Scientist: The target is a lipocalin/cytosolic fatty-acid binding domain protein from Brachionus: MASELLGTWILEQSENINEYFKQLGMAANRRKVAVTIKPSVVISKSDDDLWCIAIDMKSKGTETVFRVGNEVDSSNELKYVFDIRFYFDSRKRCRSVFHFENPNKLIQKMHFIDTEESQVIIREITTDGNLLETMEMNGVQATRLFKRA

The starting binder is an antibody Fv, numbered sequentially along each chain: VH: DVQLQESGPSLVKPSQTLSLTCSVTGDSITSGRWSWIRKFPGNRLEYMGYVKPDGSTYYNPSLKSRISITRDTSKNQYYLDLNSVTTEDTATYYCANGGGRYWGQGTLVTVSA VL: DIVLTQSPATLSVTPGNSVSLSCRASQSVKNLLHWYQQKSHESPRLLIKYAKTLMSGIPSRFSGSGSGTDFTLSINSVETEDFGMYFCQQVRKDPPTFGGGTKLEIK

Computed backbone of the complex, before any changes:
């Protein structure tokens, strides 16, 4: 019943993040900065089954609030990927639907409104009890591994 | 400093239940996953199962309904019961945290008539 | 179950030389692979987590590489305390399985 996904998660390791950002359309000079950011993740749920994934990136954070199965605006998640602190790359708009494959595996399917592209982000608990985030777009897969804070 | 220690009998007869205790200090057994692993003669390691923070369990299908992992959070201990043992269950049994950083010393359990 | 095949089964080395130990998975485990050392009469000791992250207190002569199905543990300039058994473990899918081990011994 209780998901092990709930809690605060600290980044331990990333793989292939530069290539994933390239698929999202991030320019090379911005990718050099973006790959150095070590996000933390807070996953929470209210008593009435409203979920929140809060991503804290060094200088600013974002939140995605959702009910499982409902489509939600997730454009804010992309603002830090495209370095939107300068406003020039905020045109990527996307919506997400979240579903659980099991209590410890949450699948986020994202649809990009302007390009009609899609990607998948999977957040799951590994057999050793840590958070694995897998991000896949255009056949390019990246991962982040987090330990519980 | 996290420490784990296995305790229980070193000799068990065939068809009986093998019962072991893991005593944990330095961390709460309600934090993260806690596991049982055994090493057979000949250096083969087998992951037996684990208890999750909410008290639910995972068991290796190779052990099916023979295995039970339980815990006592007030004592900060978790337990292994392996039913209907045979001589093929002779092994060194370890408790370990889910991440594999901390292991007990191991206890050899021999199954013999 | 994901099968991990370690090779060679035994590796004889003169101290000071460098070695590489192989672990191959029957299907992708991404980077979710750990390396352990086990000496006689000791518990396993976690050396490397997630293919390449060296655990605190482990000498820098140890390193790990690979992802997917092919993984390597490297020991640069083997020391006498390094002899023993080495196991890989995948933590991608339940049950988390171990390799059959490589025995590192003095030549």
């Amino acid at each position: 019943m209780a998901s092990e996904l709930l809690g605060t998660w600290i980044l331990e390791q990333s793989e292939n993040i530069n290539e994933y950002f390239k698929q999202l359309g991030m320019a090379a000079n911005r990718r050099k900065v973006a790959v150095t950011i070590k996000p933390s993740v807070v996953i929470s749920k209210s008593d009435d089954d409203l979920w929140c994934i809060a991503i804290d990136m060094k200088s600013k954070g974002t939140e995605t609030v959702f009910r499982v199965g409902n489509e939600v605006d997730s454009s804010n998640e992309l603002k830090y990927v495209f370095d939107i602190r300068f406003y020039f790359d905020s045109r990527k708009r996307c919506r997400s639907v979240f579903h659980f494959e099991n209590p410890n595996k949450l699948i986020q399917k994202m649809h990009f409104i302007d390009t009609e592209e899609s990607q998948v982000i999977i957040r799951e608990i590994t057999t050793d009890g840590n958070l694995l985030e897998t991000m896949e777009m255009n056949g390019v897969q990246a991962t982040r591994l987090f330990k519980r804070a | 400093d996290v420490q784990l220690q296995e305790s229980g009998p070193s000799l068990v007869k065939p068809s009986q239940t093998l019962s072991l205790t893991c005593s944990v200090t330095g961390d709460s057994i309600t934090s993260g996953r806690w596991s049982w692993i055994r090493k057979f003669p000949g250096n083969r390691l087998e992951y037996m199962g684990y208890v999750k923070p909410d008290g639910s369990t995972y068991y290796n299908p190779s052990l099916k309904s023979r295995i039970s992992i339980t815990r006592d959070t007030s004592k900060n201990q978790y337990y292994l019961d392996l039913n209907s043992v045979t001589t093929e269950d002779t092994a060194t049994y370890y408790c370990a945290n889910g991440g594999g950083r901390y292991w007990g010393q191991g206890t050899l359990v021999t199954v013999s008539a | 179950d994901i099968v991990l095949t370690q090779s060679p089964a035994t590796l004889s080395v003169t101290p000071g030389n460098s070695v590489s130990l192989s672990c191959r998975a029957s299907q992708s485990v991404k980077n979710l692979l750990h390396w352990y050392q086990q000496k006689s009469h000791e518990s396993p000791r976690l050396l490397i987590k997630y293919a390449k992250t060296l655990m605190s207190g482990i000498p820098s002569r140890f390193s790990g590489s690979g992802s997917g199905t092919d993984f390597t543990l490297s020991i640069n300039s083997v020391e006498t305390e390094d002899f023993g058994m080495y196991f890989c473990q995948q933590v991608r899918k339940d049950p988390p399985t171990f390799g059959g081990g490589t025995k590192l011994e003095i030549k």

Where does it sit?

Colleague: Across target strands bearing Glu12 to Glu15, Glu124, Leu132, Thr143 and Leu145, and loops bearing Glu4, Thr127 and Asp128. Every structure and binding effect here is predicted, not measured. Each mutant is compared with the baseline, the best design so far.

Scientist: Heavy-chain Arg33, in CDR-H1, forms a salt bridge with target Glu4 and hydrogen-bonds to the backbone of Thr126 and Thr127. True or false: arginine 33 to glutamine would cost binding.

Colleague: True, predicted binding falls sharply. No reliable pose emerges, probably because glutamine lacks the charge and reach to link those sites.

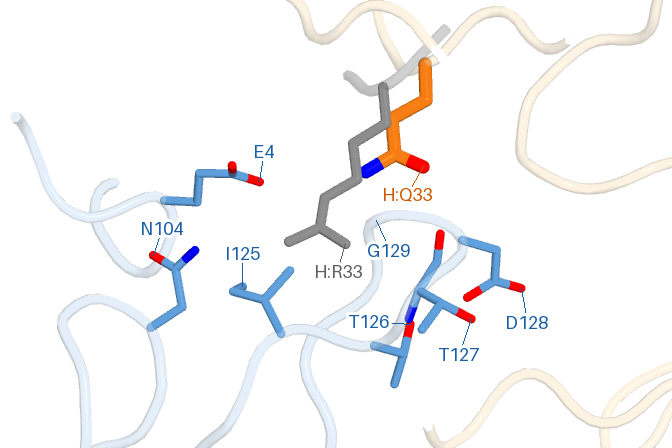
Heavy-chain arginine 33 to glutamine near target Glu4, Thr126 and Thr127, with the old side chain gray, the new orange and the target blue. Here and below, any dashes link polar atoms that lie close in one sampled model; the description keeps to bonds found in a majority of the models.

Scientist: Heavy-chain Tyr50, in CDR-H2, only grazes target Thr127. Should tyrosine 50 to glutamine be avoided?

Colleague: Yes, modelled binding drops. Glutamine hydrogen-bonds to the Thr127 backbone, but heavy-chain Arg33 loses its backbone bonds to that loop. The ring may hold the arginine in place.

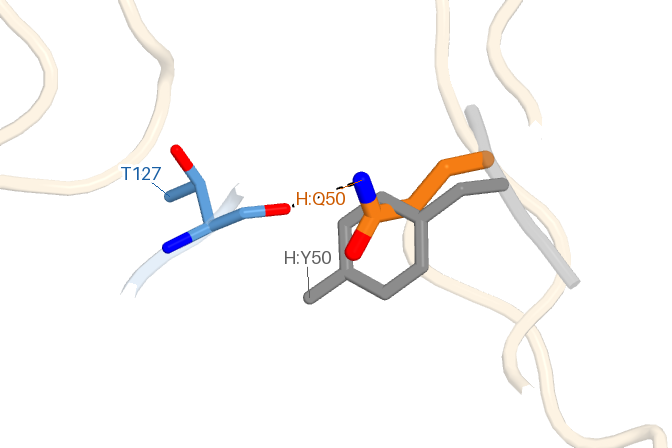
Heavy-chain tyrosine 50 to glutamine near target Thr127.

Scientist: Light-chain Asn31, in CDR-L1, hydrogen-bonds to target Gln13 and rests against Glu15. Would asparagine 31 to arginine hurt?

Colleague: No, little effect is predicted. Arginine keeps those contacts and adds a hydrogen bond to Thr143, apparently without net benefit.

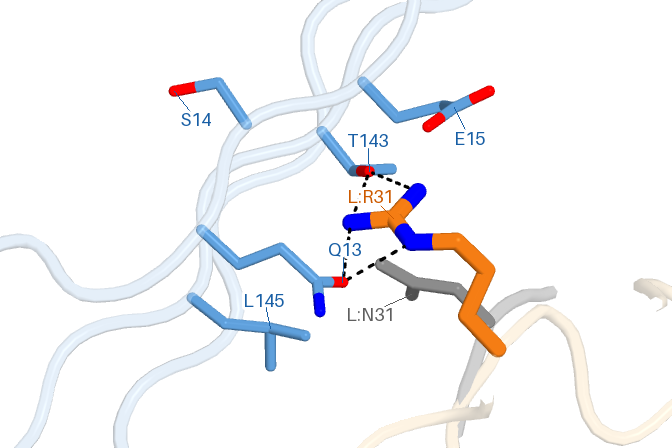
Light-chain asparagine 31 to arginine near target Gln13, Glu15 and Thr143.

Scientist: Heavy-chain Pro53, in CDR-H2, leans on target Glu4. True or false: proline 53 to serine would weaken binding.

Colleague: True, the computed loss is large. The pose becomes uncertain, perhaps because proline's rigidity shapes the loop.

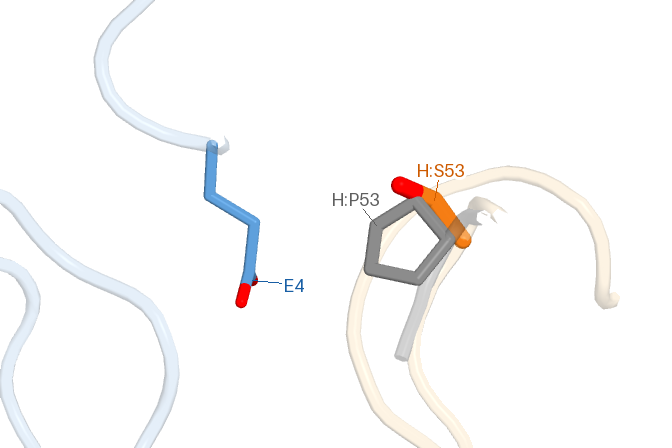
Heavy-chain proline 53 to serine, overlaid on the baseline's pose near target Glu4.

Scientist: In the light chain, framework Lys49 pairs with target Glu12, CDR-L2 Thr53 hydrogen-bonds to Gln13, and CDR-L3 Arg92 pairs with Glu124 while close to Lys105. Should we avoid combining lysine 49 to arginine, threonine 53 to alanine and arginine 92 to lysine?

Colleague: Yes, predicted binding plunges. There is no dependable pose. Alanine removes a hydroxyl and the other replacements alter the charges' reach, but none can be blamed individually.

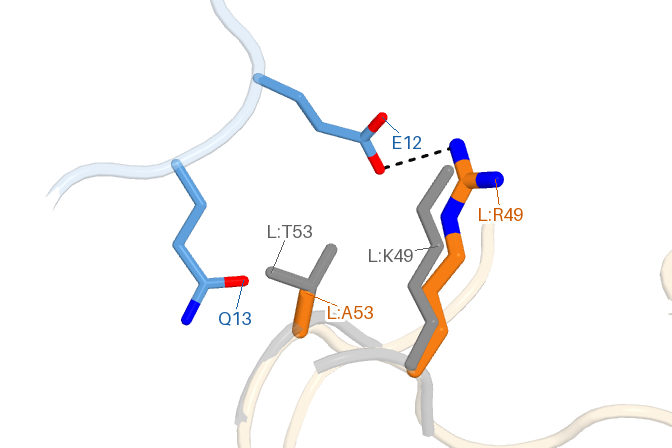
Light-chain lysine 49 to arginine and threonine 53 to alanine near target Glu12 and Gln13.

Scientist: Light-chain Lys30 hydrogen-bonds to target Thr134, Asn31 meets Gln13 and Glu15, and Lys93 brushes Thr127. Would lysine 30 to glutamine, asparagine 31 to phenylalanine and lysine 93 to asparagine together hurt?

Colleague: No, they should help, and this mutant becomes the baseline. Gln30 bonds to Thr134 and Thr143, Phe31 lies across Gln13, Ser14, Glu15, Thr143 and Leu145, and Asn93 remains peripheral. Covering more strand surface may help, though this mutant cannot separate the contributions.

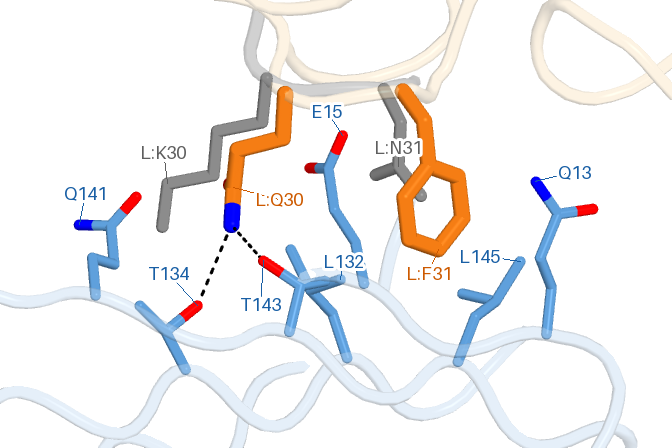
Light-chain asparagine 31 to phenylalanine and lysine 30 to glutamine near target Gln13, Thr134, Thr143 and Leu145.

Scientist: Light-chain Asp94, in CDR-L3, sits against target Thr127. True or false: aspartate 94 to alanine would cost binding.

Colleague: False; predicted binding is retained. Alanine scarcely reaches Thr127, so the aspartate seems dispensable.

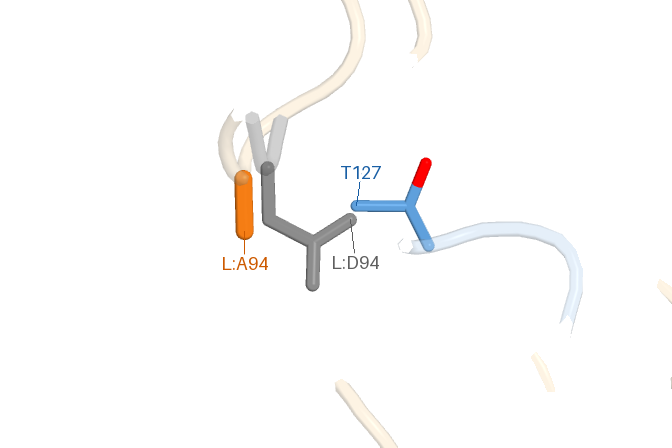
Light-chain aspartate 94 to alanine near target Thr127.

Scientist: Light-chain Phe31 covers the target patch from Gln13 to Leu145. Should phenylalanine 31 to glycine be avoided?

Colleague: Yes, modelled binding drops steeply. Glycine makes no lasting contact, and light-chain Gln30 trades target Thr143 for Gln141. Removing the ring probably leaves the patch bare.

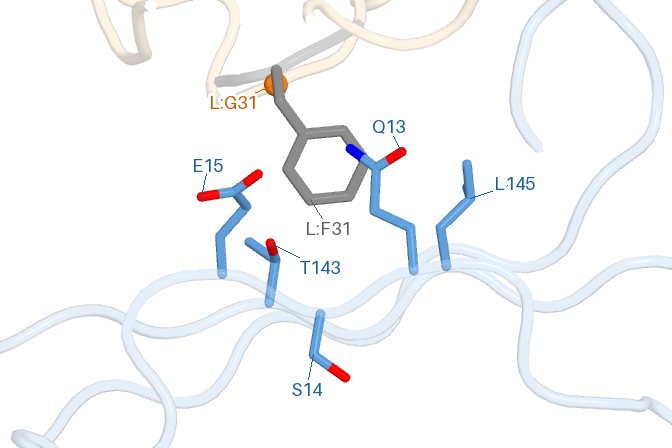
Light-chain phenylalanine 31 to glycine near target Gln13, Thr143 and Leu145.

Scientist: Heavy-chain Tyr50 skims target Thr127, and light-chain Leu32 touches Leu132 and Leu145. Light-chain Tyr50, in CDR-L2, contacts Glu12 and Leu145 and hydrogen-bonds to Gln13, Asp128 and Asn130. Would heavy-chain tyrosine 50 to alanine hurt, combined with light-chain leucine 32 to tyrosine and tyrosine 50 to phenylalanine?

Colleague: Yes, it's predicted to hurt badly. No trustworthy pose results. Crowding at light-chain 32 or the loss of either tyrosine could be responsible.

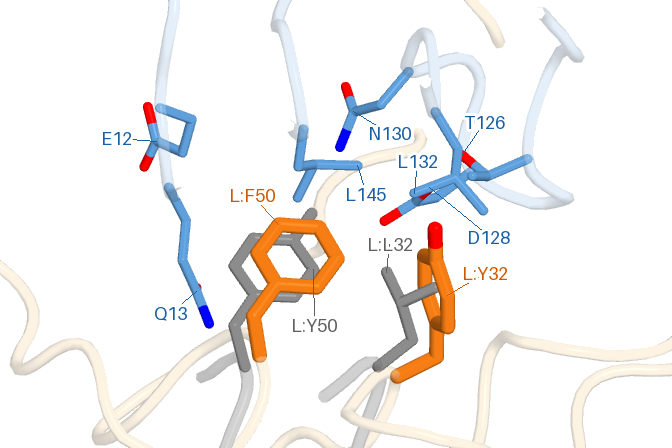
Light-chain tyrosine 50 to phenylalanine and leucine 32 to tyrosine near target Asp128, Asn130, Leu132 and Leu145.

Scientist: Back to light-chain Asp94, against target Thr127. True or false: aspartate 94 to histidine would lose binding.

Colleague: False; it gains predicted binding and becomes the baseline. Histidine also rests on Thr127, and light-chain Lys52 regains contact with Gln13. The contacts don't clearly explain the gain, and since alanine was neutral, losing the charge seems insufficient.

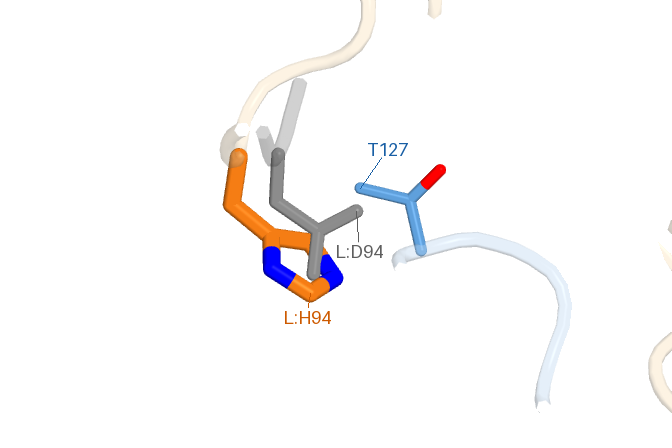
Light-chain aspartate 94 to histidine near target Thr127.

Scientist: Light-chain Phe31 still spans target Gln13 to Glu15, Thr143 and Leu145. Should the reversion, phenylalanine 31 to asparagine, be avoided?

Colleague: Yes, computed binding falls a long way. Asparagine touches only Glu15, and light-chain Gln30 lets go of Thr143. This suggests phenylalanine mattered in the earlier combined gain.

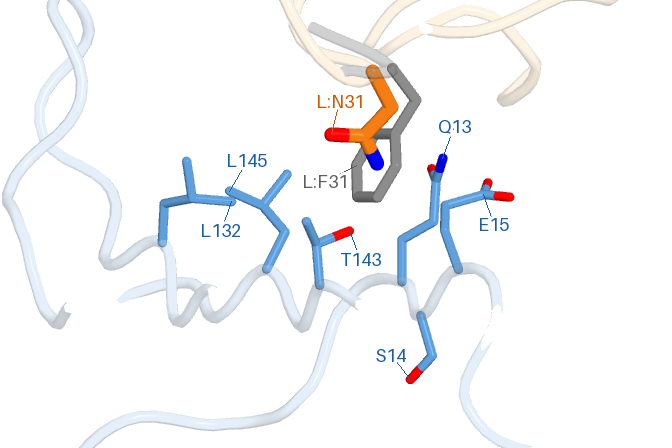
Light-chain phenylalanine 31 to asparagine near target Glu15, Thr143 and Leu145.

Scientist: Light-chain Val91, in CDR-L3, hydrogen-bonds through its backbone to target Thr127. Would valine 91 to leucine hurt?

Colleague: No, it's expected to help, so it joins the baseline. Leucine keeps that bond, adds one to the Thr127 backbone and presses against Asp128. Valine made these contacts in the starting design, so the longer side chain may hold them more steadily.

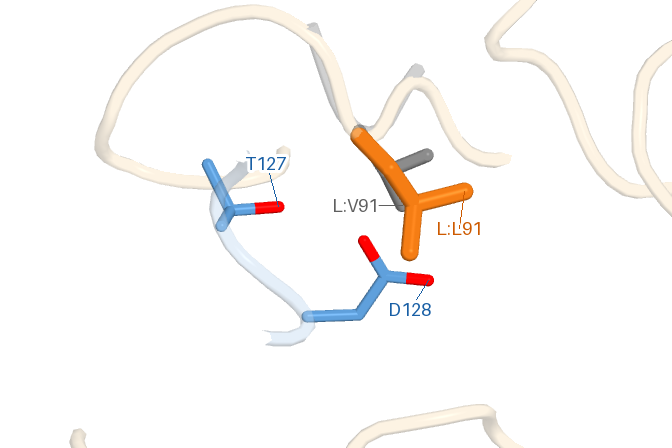
Light-chain valine 91 to leucine near target Thr127 and Asp128.

Scientist: Light-chain Phe31 covers the target strands, Tyr50 bonds to Asp128 and Asn130, and Pro96 touches Thr127. True or false: phenylalanine 31 to proline, tyrosine 50 to phenylalanine and proline 96 to valine together would cost binding.

Colleague: True, the predicted loss is severe. Pro31 touches only Leu132, Phe50 loses the Asp128 and Asn130 bonds, and Val96 still meets Thr127. The missing ring and hydroxyl are plausible causes, but neither is isolated.

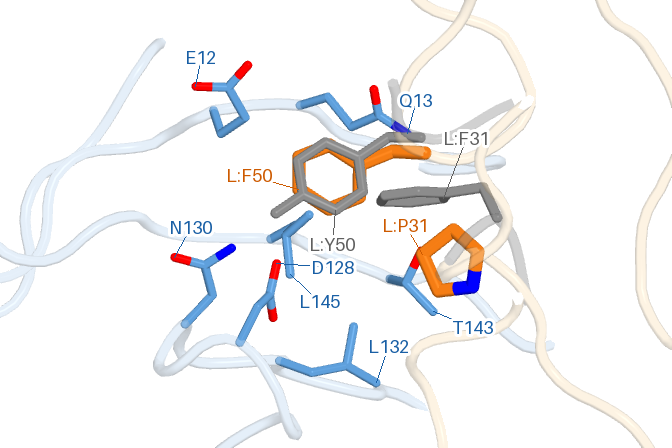
Light-chain tyrosine 50 to phenylalanine and phenylalanine 31 to proline near target Asp128, Asn130 and Leu132.

Scientist: Light-chain Arg92 forms a salt bridge with target Glu124 and lies against Leu132. Should arginine 92 to tyrosine be avoided?

Colleague: Yes, modelled binding declines. Tyrosine touches both and hydrogen-bonds to Glu124, but that probably cannot replace the charge pairing. Light-chain Gln30 also shifts from Thr134 and Thr143 to Gln141.

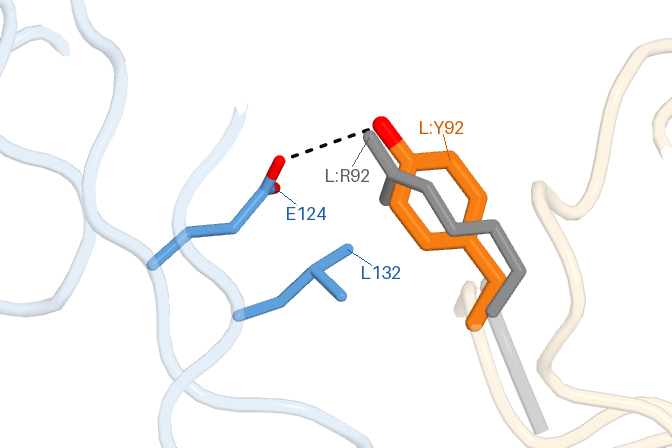
Light-chain arginine 92 to tyrosine near target Glu124 and Leu132.

Scientist: Light-chain Tyr50 rests on target Glu12 and Leu145 and bonds to Gln13, Asp128 and Asn130. Would tyrosine 50 to aspartate hurt?

Colleague: Yes, it's predicted to. Only its backbone bond to Gln13 survives. Aspartate is likely too short, and brings negative charge near Glu12 and Asp128.

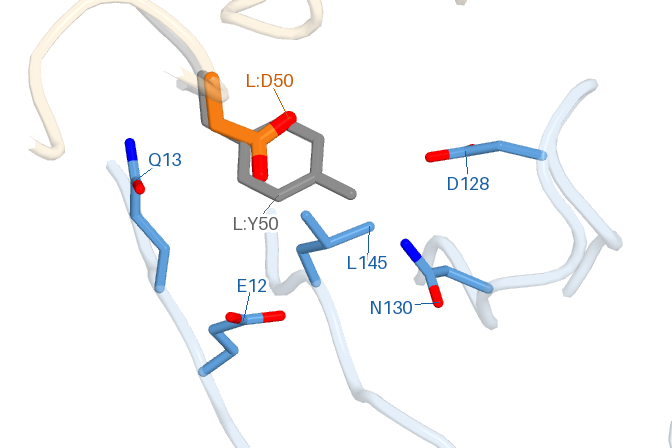
Light-chain tyrosine 50 to aspartate near target Glu12, Gln13 and Asp128.

Scientist: Light-chain Phe31 lies over target Gln13 to Glu15, Thr143 and Leu145. True or false: phenylalanine 31 to histidine would cost binding.

Colleague: True, predicted binding falls, though less than with glycine or asparagine. Histidine touches only Glu15. A smaller, more polar ring apparently covers this patch poorly.

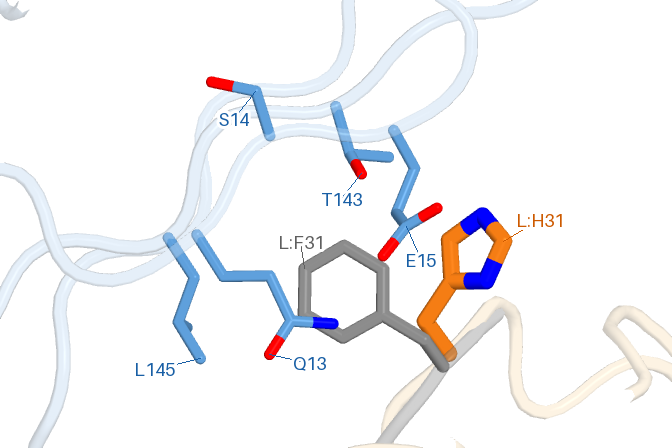
Light-chain phenylalanine 31 to histidine near target Glu15, Thr143 and Leu145.

Scientist: Which design is best overall?

Colleague: The one with light-chain Gln30, Phe31, Leu91, Asn93 and His94. It has a confident pose and is predicted to bind far better than the start: VH: DVQLQESGPSLVKPSQTLSLTCSVTGDSITSGRWSWIRKFPGNRLEYMGYVKPDGSTYYNPSLKSRISITRDTSKNQYYLDLNSVTTEDTATYYCANGGGRYWGQGTLVTVSA VL: DIVLTQSPATLSVTPGNSVSLSCRASQSVQFLLHWYQQKSHESPRLLIKYAKTLMSGIPSRFSGSGSGTDFTLSINSVETEDFGMYFCQQLRNHPPTFGGGTKLEIK

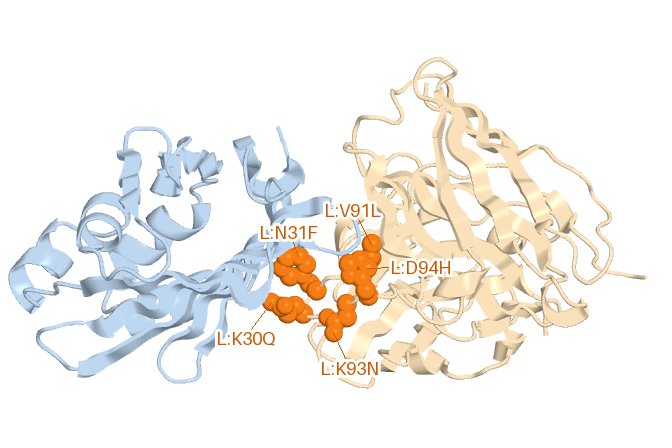
The final complex, with the target pale blue, the binder pale orange and changed side chains as orange spheres.

Scientist: So what does this target want?

Colleague: The predictions favor a large nonpolar ring at light-chain 31 over the target strands, and tyrosine at light-chain 50 reaching Asp128 and Asn130. They favor arginine at heavy-chain 33 and light-chain 92, facing target Glu4 and Glu124. Around the target's Thr127 loop, they prefer light-chain Leu91 and His94, with heavy-chain Tyr50 and Pro53 probably supporting the pose. Avoid small or polar residues at light-chain 31, acid at light-chain 50, and trading those salt bridges or supporting rings for neutral hydrogen-bonding groups.